# Mutations in a minibinder against a NifU N-terminal domain-containing protein

The target was the NIF system FeS cluster assembly NifU N-terminal domain-containing protein.

Target sequence: MDPIYQEIILDLYRHPHNAGIVENPSADGEESNPFCGDNIRITLKIKDGVITEIAHSGQGCAISQAAVSLLTDAVKNKNIADVKNLTAADIITMLGIPISHTREACATLGLKILQRII

Starting binder: HLSAEELREKYEEKVKDIETFFEYIQRAGGDDPQLQQLFYDYIEGLLDDDEEVARFFYNEFMNN

Here is the predicted structure of the unmutated complex.
């Protein structure tokens, strides 16, 4: 296992990327996962089919928080068509560590919200 | 059922990975319940969702 992925996840748990709320968003979605206890809200701006601003807020386990940080980094300044092609496997690959199949819902909650609102 | 010694032998390479991640967890905040949960989730995923064996190793590391 490459230890840099372990460090990245722990760092993102302590220092989330893109945490907050986008002012006057083009899209705004929120979802809860009672299995993990997660609640994630994503706000974003879309201009000419491109995500120009994105933020996430709420609470969650370390997996879901790291995953939504990585996801929001990956989709910033990307075309929404490309974002709709992202899969659960892509999110698991971004995390870079093995996670249990029962935790896949935690890891992909942000993606579910994002793809629903765009 | 495999004994503790038999389990460590069977999963020898994975145990090294678990040990490495445990050390990171302890440095980052060993008392943080969310990091403790992350450690368990990592073990379970590494062991192909074998919950019984994952709990065994989790307890081995967490309870010393």
């Amino acid at each position: 296992m490459d230890p840099i992925y372990q460090e990245i996840i722990l760092d993102l748990y302590r220092h989330p990327h893109n945490a907050g709320i986008v002012e006057n968003p083009s899209a705004d979605g929120e979802e809860s996962n009672p299995f993990c206890g997660d609640n994630i809200r994503i706000t974003l701006k879309i201009k000419d089919g491109v995500i120009t601003e994105i933020a996430h807020s709420g609470q969650g386990c370390a997996i879901s928080q790291a995953a939504v940080s990585l996801l929001t980094d990956a989709v910033k300044n990307k075309n929404i068509a490309d974002v709709k092609n992202l899969t659960a496997a892509d999110i698991i690959t971004m995390l870079g560590i093995p996670i249990s199949h029962t935790r896949e819902a935690c890891a992909t909650l942000g993606l579910k919200i994002l793809q629903r609102i765009i | 059922h495999l004994s503790a010694e038999e389990l460590r032998e069977k999963y020898e390479e994975k145990v090294k990975d678990i040990e490495t991640f445990f050390e990171y967890i302890q440095r980052a905040g060993g008392d943080d319940p969310q990091l403790q949960q992350l450690f368990y989730d990592y073990i379970e995923g590494l062991l192909d969702d074998d919950e019984e064996v994952a709990r065994f190793f989790y307890n081995e590391f967490m309870n010393n």

Every statement about binding, like every structure, came from computation rather than measurement.

## Round 1: p.Tyr24His, p.Gln34Ile, p.Leu35Met, p.Asp49Phe

These four binder mutations lowered predicted affinity, so the starting design remained the parent. In it, Tyr24 hydrogen-bonded to target Glu7, Gln34 and Leu35 lay against target Tyr13, and Asp49 hydrogen-bonded to target His101. The variant could not be placed reliably, but isoleucine and phenylalanine cannot make side-chain hydrogen bonds, which may have contributed.

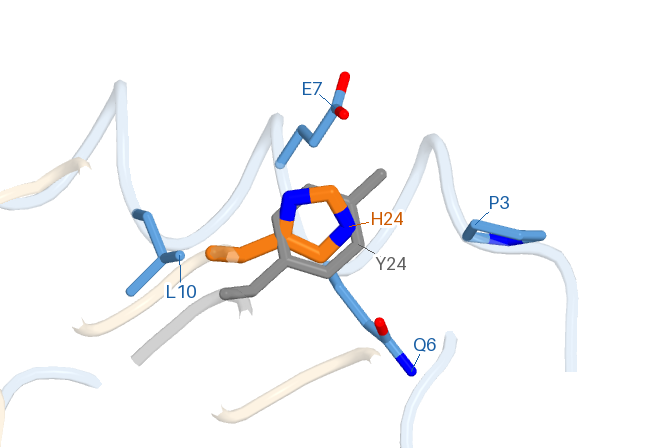
The p.Tyr24His site beside target Pro3, Gln6, Glu7 and Leu10, with the old side chain gray, the new one orange and target residues blue. These views use one predicted model apiece and draw its polar contacts as dashes; the discussion ignores those that don't recur across predictions.

## Round 2: p.Phe21Asp, p.Asp32Arg, p.Leu35Arg, p.Asp49His

Predicted affinity fell with this set, and it was discarded. The parent's Asp32 formed a salt bridge with target Arg14, which an arginine would be expected to repel. Charges also replaced the binder's hydrophobic Phe21 and Leu35, although their new contacts were uncertain.

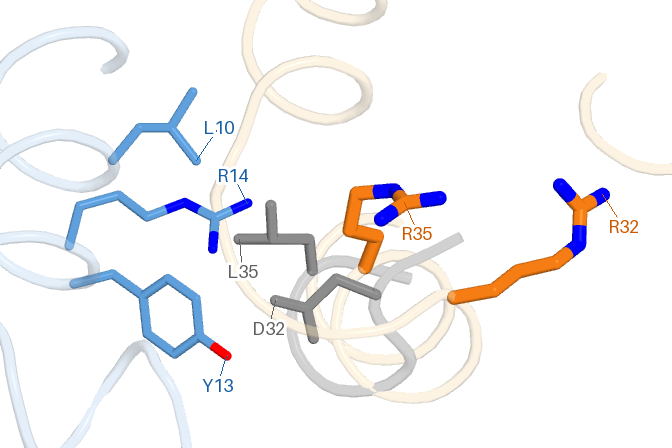
Mutations p.Asp32Arg and p.Leu35Arg, overlaid on the parent's pose near target Leu10, Tyr13 and Arg14.

## Round 3: p.Phe21Leu, p.Asp32Trp

The pair reduced predicted affinity. Binder Phe21 had rested on target Gln6, while Asp32 had engaged target Tyr13 and Arg14. No dependable complex emerged, perhaps because tryptophan could not reproduce the carboxylate's polar interactions, though the smaller leucine may also have mattered.

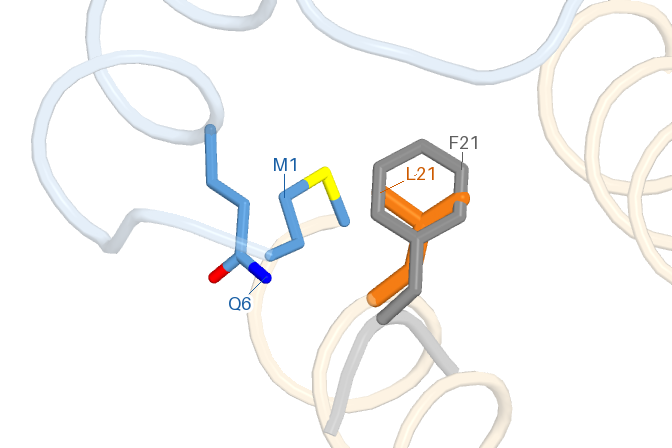
The p.Phe21Leu site with target Met1 and Gln6.

## Round 4: p.Tyr24Trp, p.Asp32Trp, p.Gln37Trp

With three new tryptophans, predicted affinity dropped. Binder Tyr24 had fitted against target Pro3, Gln6 and Glu7, whereas Gln37 only grazed target Arg103. The variant's placement was unresolved, leaving added bulk and the loss of Asp32 as possible causes.

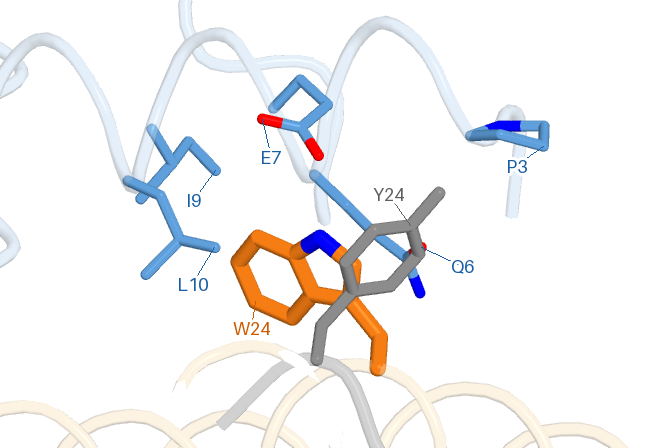
Mutation p.Tyr24Trp among target Pro3, Gln6, Glu7, Ile9 and Leu10.

## Round 5: p.Ala28Leu, p.Leu35Pro, p.Glu44Asp, p.Leu46Glu

This variant fell below the parent in predicted affinity and had no trustworthy binding geometry. Proline may have distorted the binder's second helix where Leu35 had met target Tyr13. Glutamate also put a charge where binder Leu46 had covered the nonpolar ring of target Pro98.

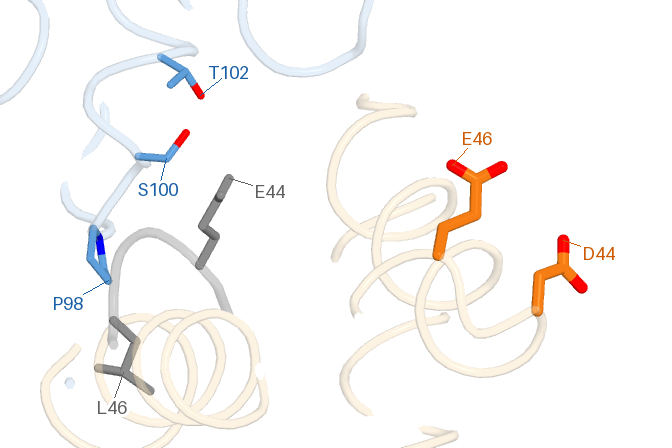
Mutations p.Glu44Asp and p.Leu46Glu, superimposed on the parent's pose beside target Pro98, Ser100 and Thr102.

## Round 6: p.Tyr42Phe, p.Glu44Leu

Predicted affinity rose, and this double mutant became the parent. Binder Phe42 kept the tyrosine's contacts with target Met1, Ile97 and Pro98 and added Gln6. Leu44 lay against target Ser100, as the glutamate had, and binder Asp49 gained a hydrogen bond to that serine. Shedding a hydroxyl and a charge plausibly suited this largely nonpolar patch, but neither mutation was tested alone.

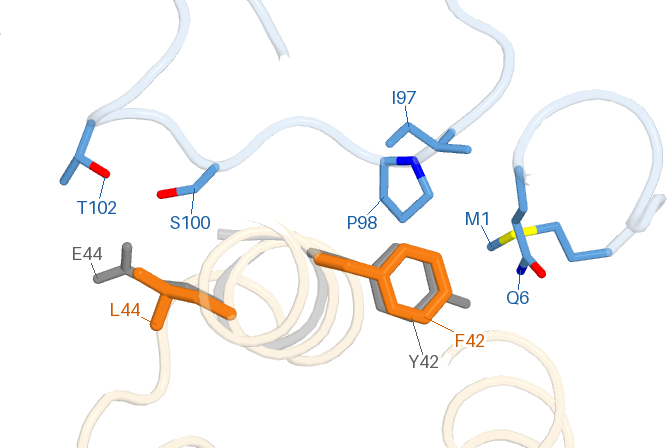
Mutations p.Tyr42Phe and p.Glu44Leu with target Met1, Gln6, Ile97, Pro98, Ser100 and Thr102.

## Round 7: p.Tyr24Met, p.Asp32Ala, p.Asp41Phe, p.Asp49Ser

Against the new parent, these mutations lowered predicted affinity. They removed three binder carboxylates: Asp32 and Asp49 had hydrogen-bonded to target Tyr13 and Ser100, respectively, and Asp41 had paired with target Arg103. Losing these polar anchors together could explain why no reliable arrangement was found.

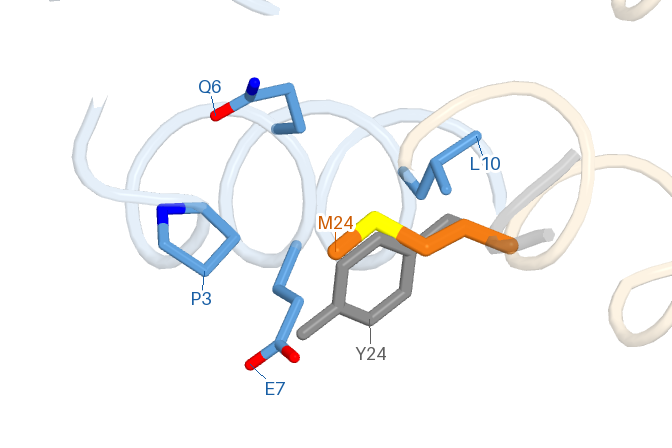
The p.Tyr24Met site beside target Pro3, Gln6, Glu7 and Leu10.

## Round 8: p.Phe21Arg, p.Gly45Leu, p.Leu46Met

A large fall in predicted affinity followed these mutations. In the parent, Phe21 covered target Gln6 and Leu10, Gly45 skimmed the target loop from Pro98 to Ser100, and Leu46 met Pro98. The new contacts were uncertain, but charge at position 21 or crowding at 45 may have been costly.

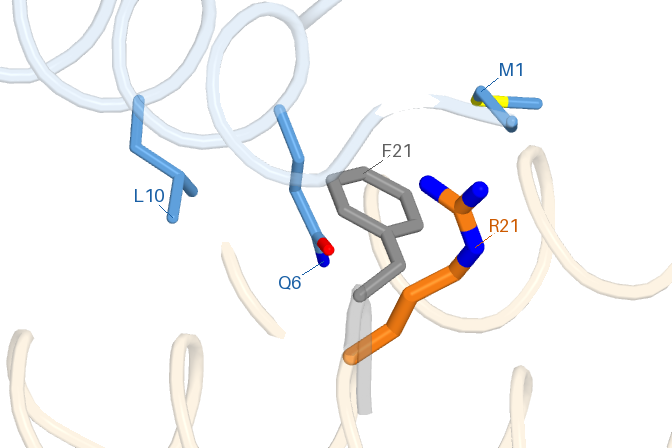
Mutation p.Phe21Arg near target Met1, Gln6 and Leu10.

## Round 9: p.Phe21Tyr, p.Ala28Glu, p.Leu35Lys, p.Gln37Arg

Predicted affinity dropped steeply, without a credible model of the complex. Binder Ala28 and Gln37 had made only glancing contacts, whereas Phe21 and Leu35 had rested on target Leu10 and Tyr13, respectively. Making those two packing residues more polar was one possible cause.

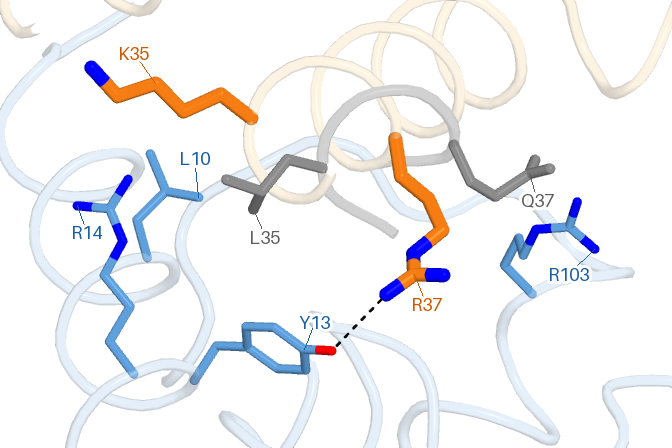
Mutations p.Leu35Lys and p.Gln37Arg with target Leu10, Tyr13, Arg14 and Arg103.

## Round 10: p.Gly45Tyr, p.Leu46Tyr

The two tyrosines sharply reduced predicted affinity. Binder Gly45 and Leu46 had both faced the target loop around Pro98. Glycine lets a helix approach another surface closely, so two aromatic rings may not have fitted, although the modelled geometry was too doubtful to show this.

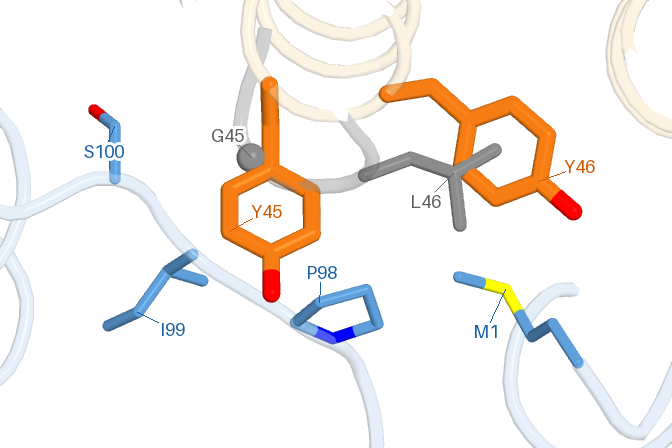
Mutations p.Gly45Tyr and p.Leu46Tyr beside target Met1, Pro98, Ile99 and Ser100.

## Round 11: p.Ile25Leu, p.Ala28Leu, p.Gln37Asn

Under these mutations, predicted affinity declined. The three original binder residues had only brushed target Leu10, Arg14 and Arg103, respectively, and the variant's position was uncertain. The contacts did not explain the result.

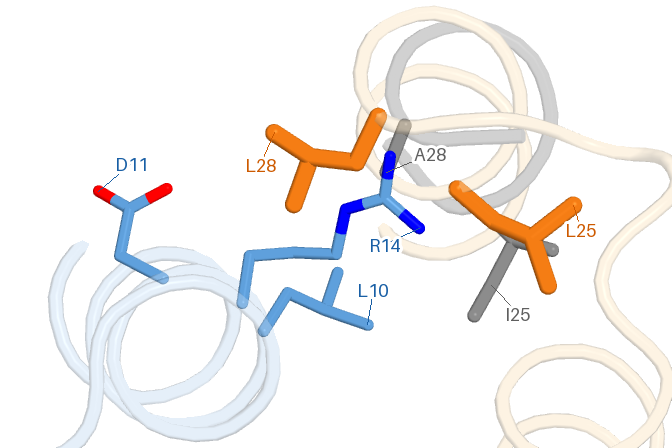
Mutations p.Ala28Leu and p.Ile25Leu near target Leu10, Asp11 and Arg14.

## Round 12: p.Leu35Val, p.Gly45Val

Two valines left predicted affinity far below the parent's, with no dependable interface. Valine branches close to the backbone and is less favorable in helices than leucine. It may have reached target Tyr13 poorly from binder position 35, or crowded the target's Pro98 loop from position 45.

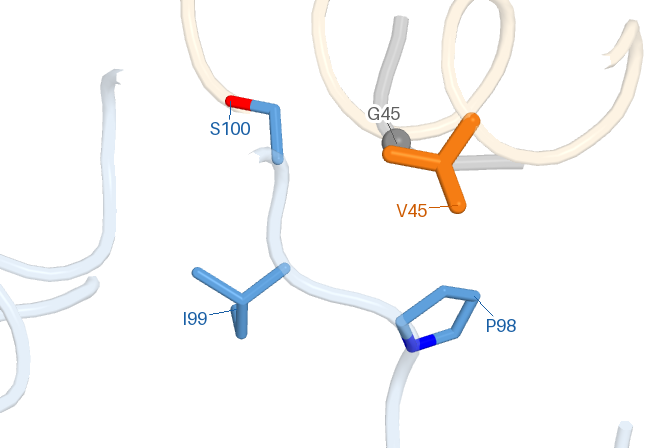
The p.Gly45Val site with target Pro98, Ile99 and Ser100.

## Round 13: p.Tyr24Lys, p.Gln34Gly, p.Asn63Gly

Predicted affinity rose greatly, and all three mutations were carried forward. Binder Tyr24 had lain across target Pro3, Gln6, Glu7 and Leu10. Lys24 retained the last three contacts and formed a salt bridge with Glu7, consistent with a side chain that offers both a hydrocarbon stem and a charged tip.

Binder Gln34 had leaned on target Tyr13, whereas Gly34 only grazed Tyr13 and Ala62. Position 63 made no persistent contact before or after. Elsewhere, binder Leu38 gained target Ile9, and Phe42 lost target Gln6. The new charge pair and a slight reseating of the helices may both have helped, but their effects could not be separated.

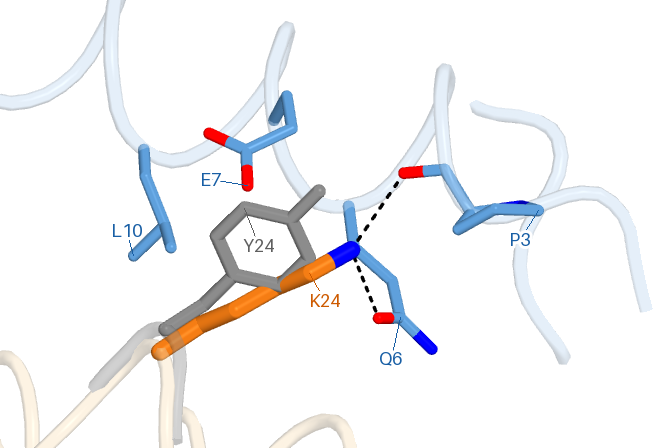
Mutation p.Tyr24Lys beside target Pro3, Gln6, Glu7 and Leu10.

## Round 14: p.Phe21Glu, p.Asp32Arg, p.Leu38Ser

This combination cut predicted affinity severely. The parent's Leu38 sat among target Ile9, Ala62 and Ile63, a hydrophobic cluster that a small, polar serine would probably fill poorly. The binder also lost its Phe21 ring and Asp32 carboxylate, and it could not be positioned with confidence.

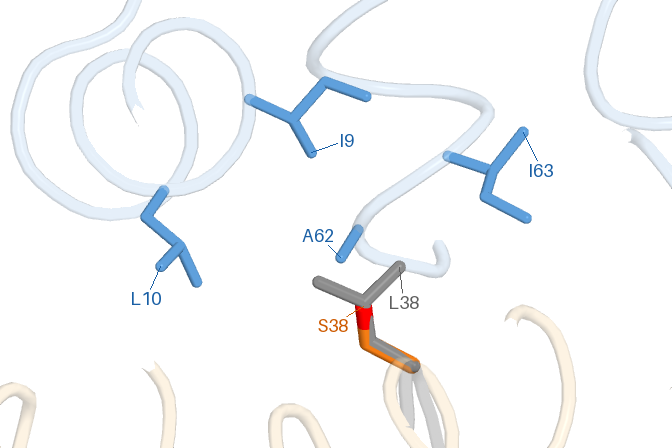
Mutation p.Leu38Ser, overlaid on the parent's pose among target Ile9, Leu10, Ala62 and Ile63.

## Round 15: p.Thr20Ser, p.Asp32Gly, p.Leu38Gln, p.Asp41Ser

Predicted affinity fell heavily, and the parent was retained. Binder Thr20 had scarcely reached target Gln6, so the likelier costs were losing Leu38's hydrophobic packing, Asp32's hydrogen bond to target Tyr13 and Asp41's salt bridge with target Arg103. Replacement contacts could not be established.

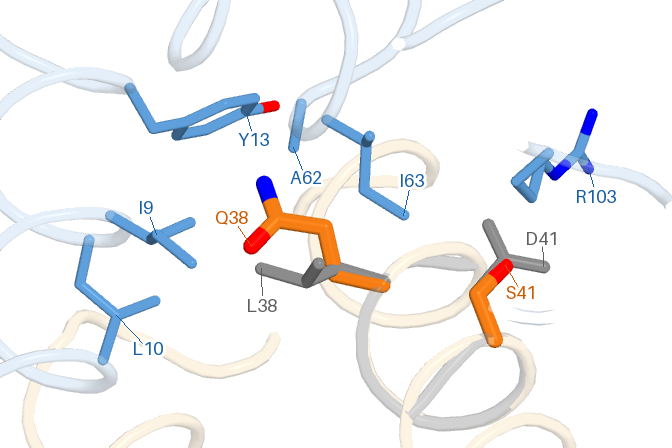
Mutations p.Leu38Gln and p.Asp41Ser, laid onto the parent's pose with target Ile9, Leu10, Tyr13, Ala62, Ile63 and Arg103.

## Round 16: p.Lys16Arg, p.Asp17Glu, p.Ala28Glu, p.Asn59Arg

These mutations raised predicted affinity and were kept. Where binder Ala28 had merely brushed target Arg14, Glu28 lay against target Leu10 and made a backbone hydrogen bond with Arg14. Binder Asp32 also regained its salt bridge to that arginine. Position 17 stayed marginal, and positions 16 and 59 had no steady contacts.

The contacts suggested a role for Glu28, but it was never isolated. The same mutation had accompanied the steep fall in round 9, so a group's outcome was a poor guide to any one member.

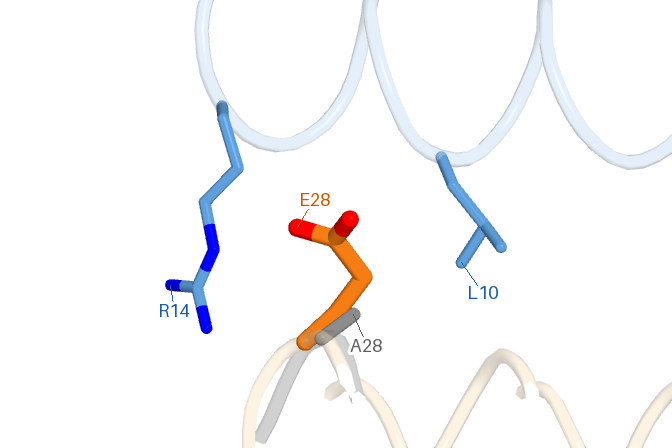
The p.Ala28Glu site with target Leu10 and Arg14.

## The final design and what the target favored

The round 16 design was the best overall, with a confidently modelled interface and far higher predicted affinity than the start. It carried p.Lys16Arg, p.Asp17Glu, p.Tyr24Lys, p.Ala28Glu, p.Gln34Gly, p.Tyr42Phe, p.Glu44Leu, p.Asn59Arg and p.Asn63Gly.

Final binder: HLSAEELREKYEEKVREIETFFEKIQREGGDDPGLQQLFYDFILGLLDDDEEVARFFYREFMGN

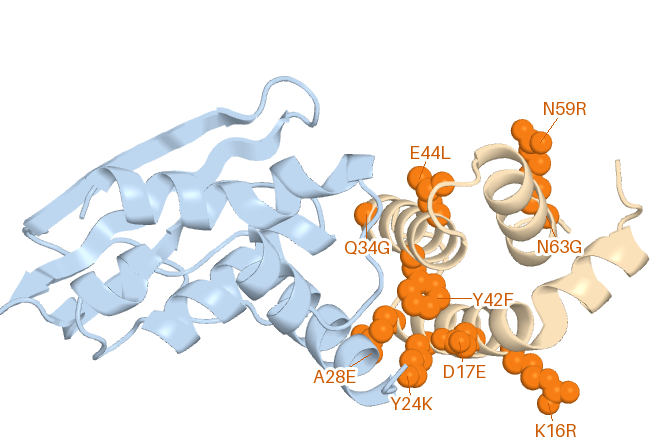
The final complex, with the target pale blue, the binder pale orange and side chains that differ from the start as orange spheres.

The predictions favored hydrophobic binder residues across the interface: Phe21 on target Gln6 and Leu10, Leu35 on Tyr13, and Leu38 among Ile9, Ala62 and Ile63. Binder Phe42, Leu44 and Leu46 extended this surface along the target loop from Ile97 to Ser100.

They also favored complementary polar groups. Binder Lys24 and Arg27 paired with target Glu7, Asp32 with target Tyr13 and Arg14, Asp41 with target Arg103, and Asp49 with target Ser100 and His101. Binder Glu28 added packing against target Leu10.

Because mutations always came in groups, individual rules remained inferences. On that basis, the predictions disfavored replacing the binder's aspartates at 32, 41 and 49, putting polar or smaller residues at 21, 35 or 38, and adding bulk at Gly45.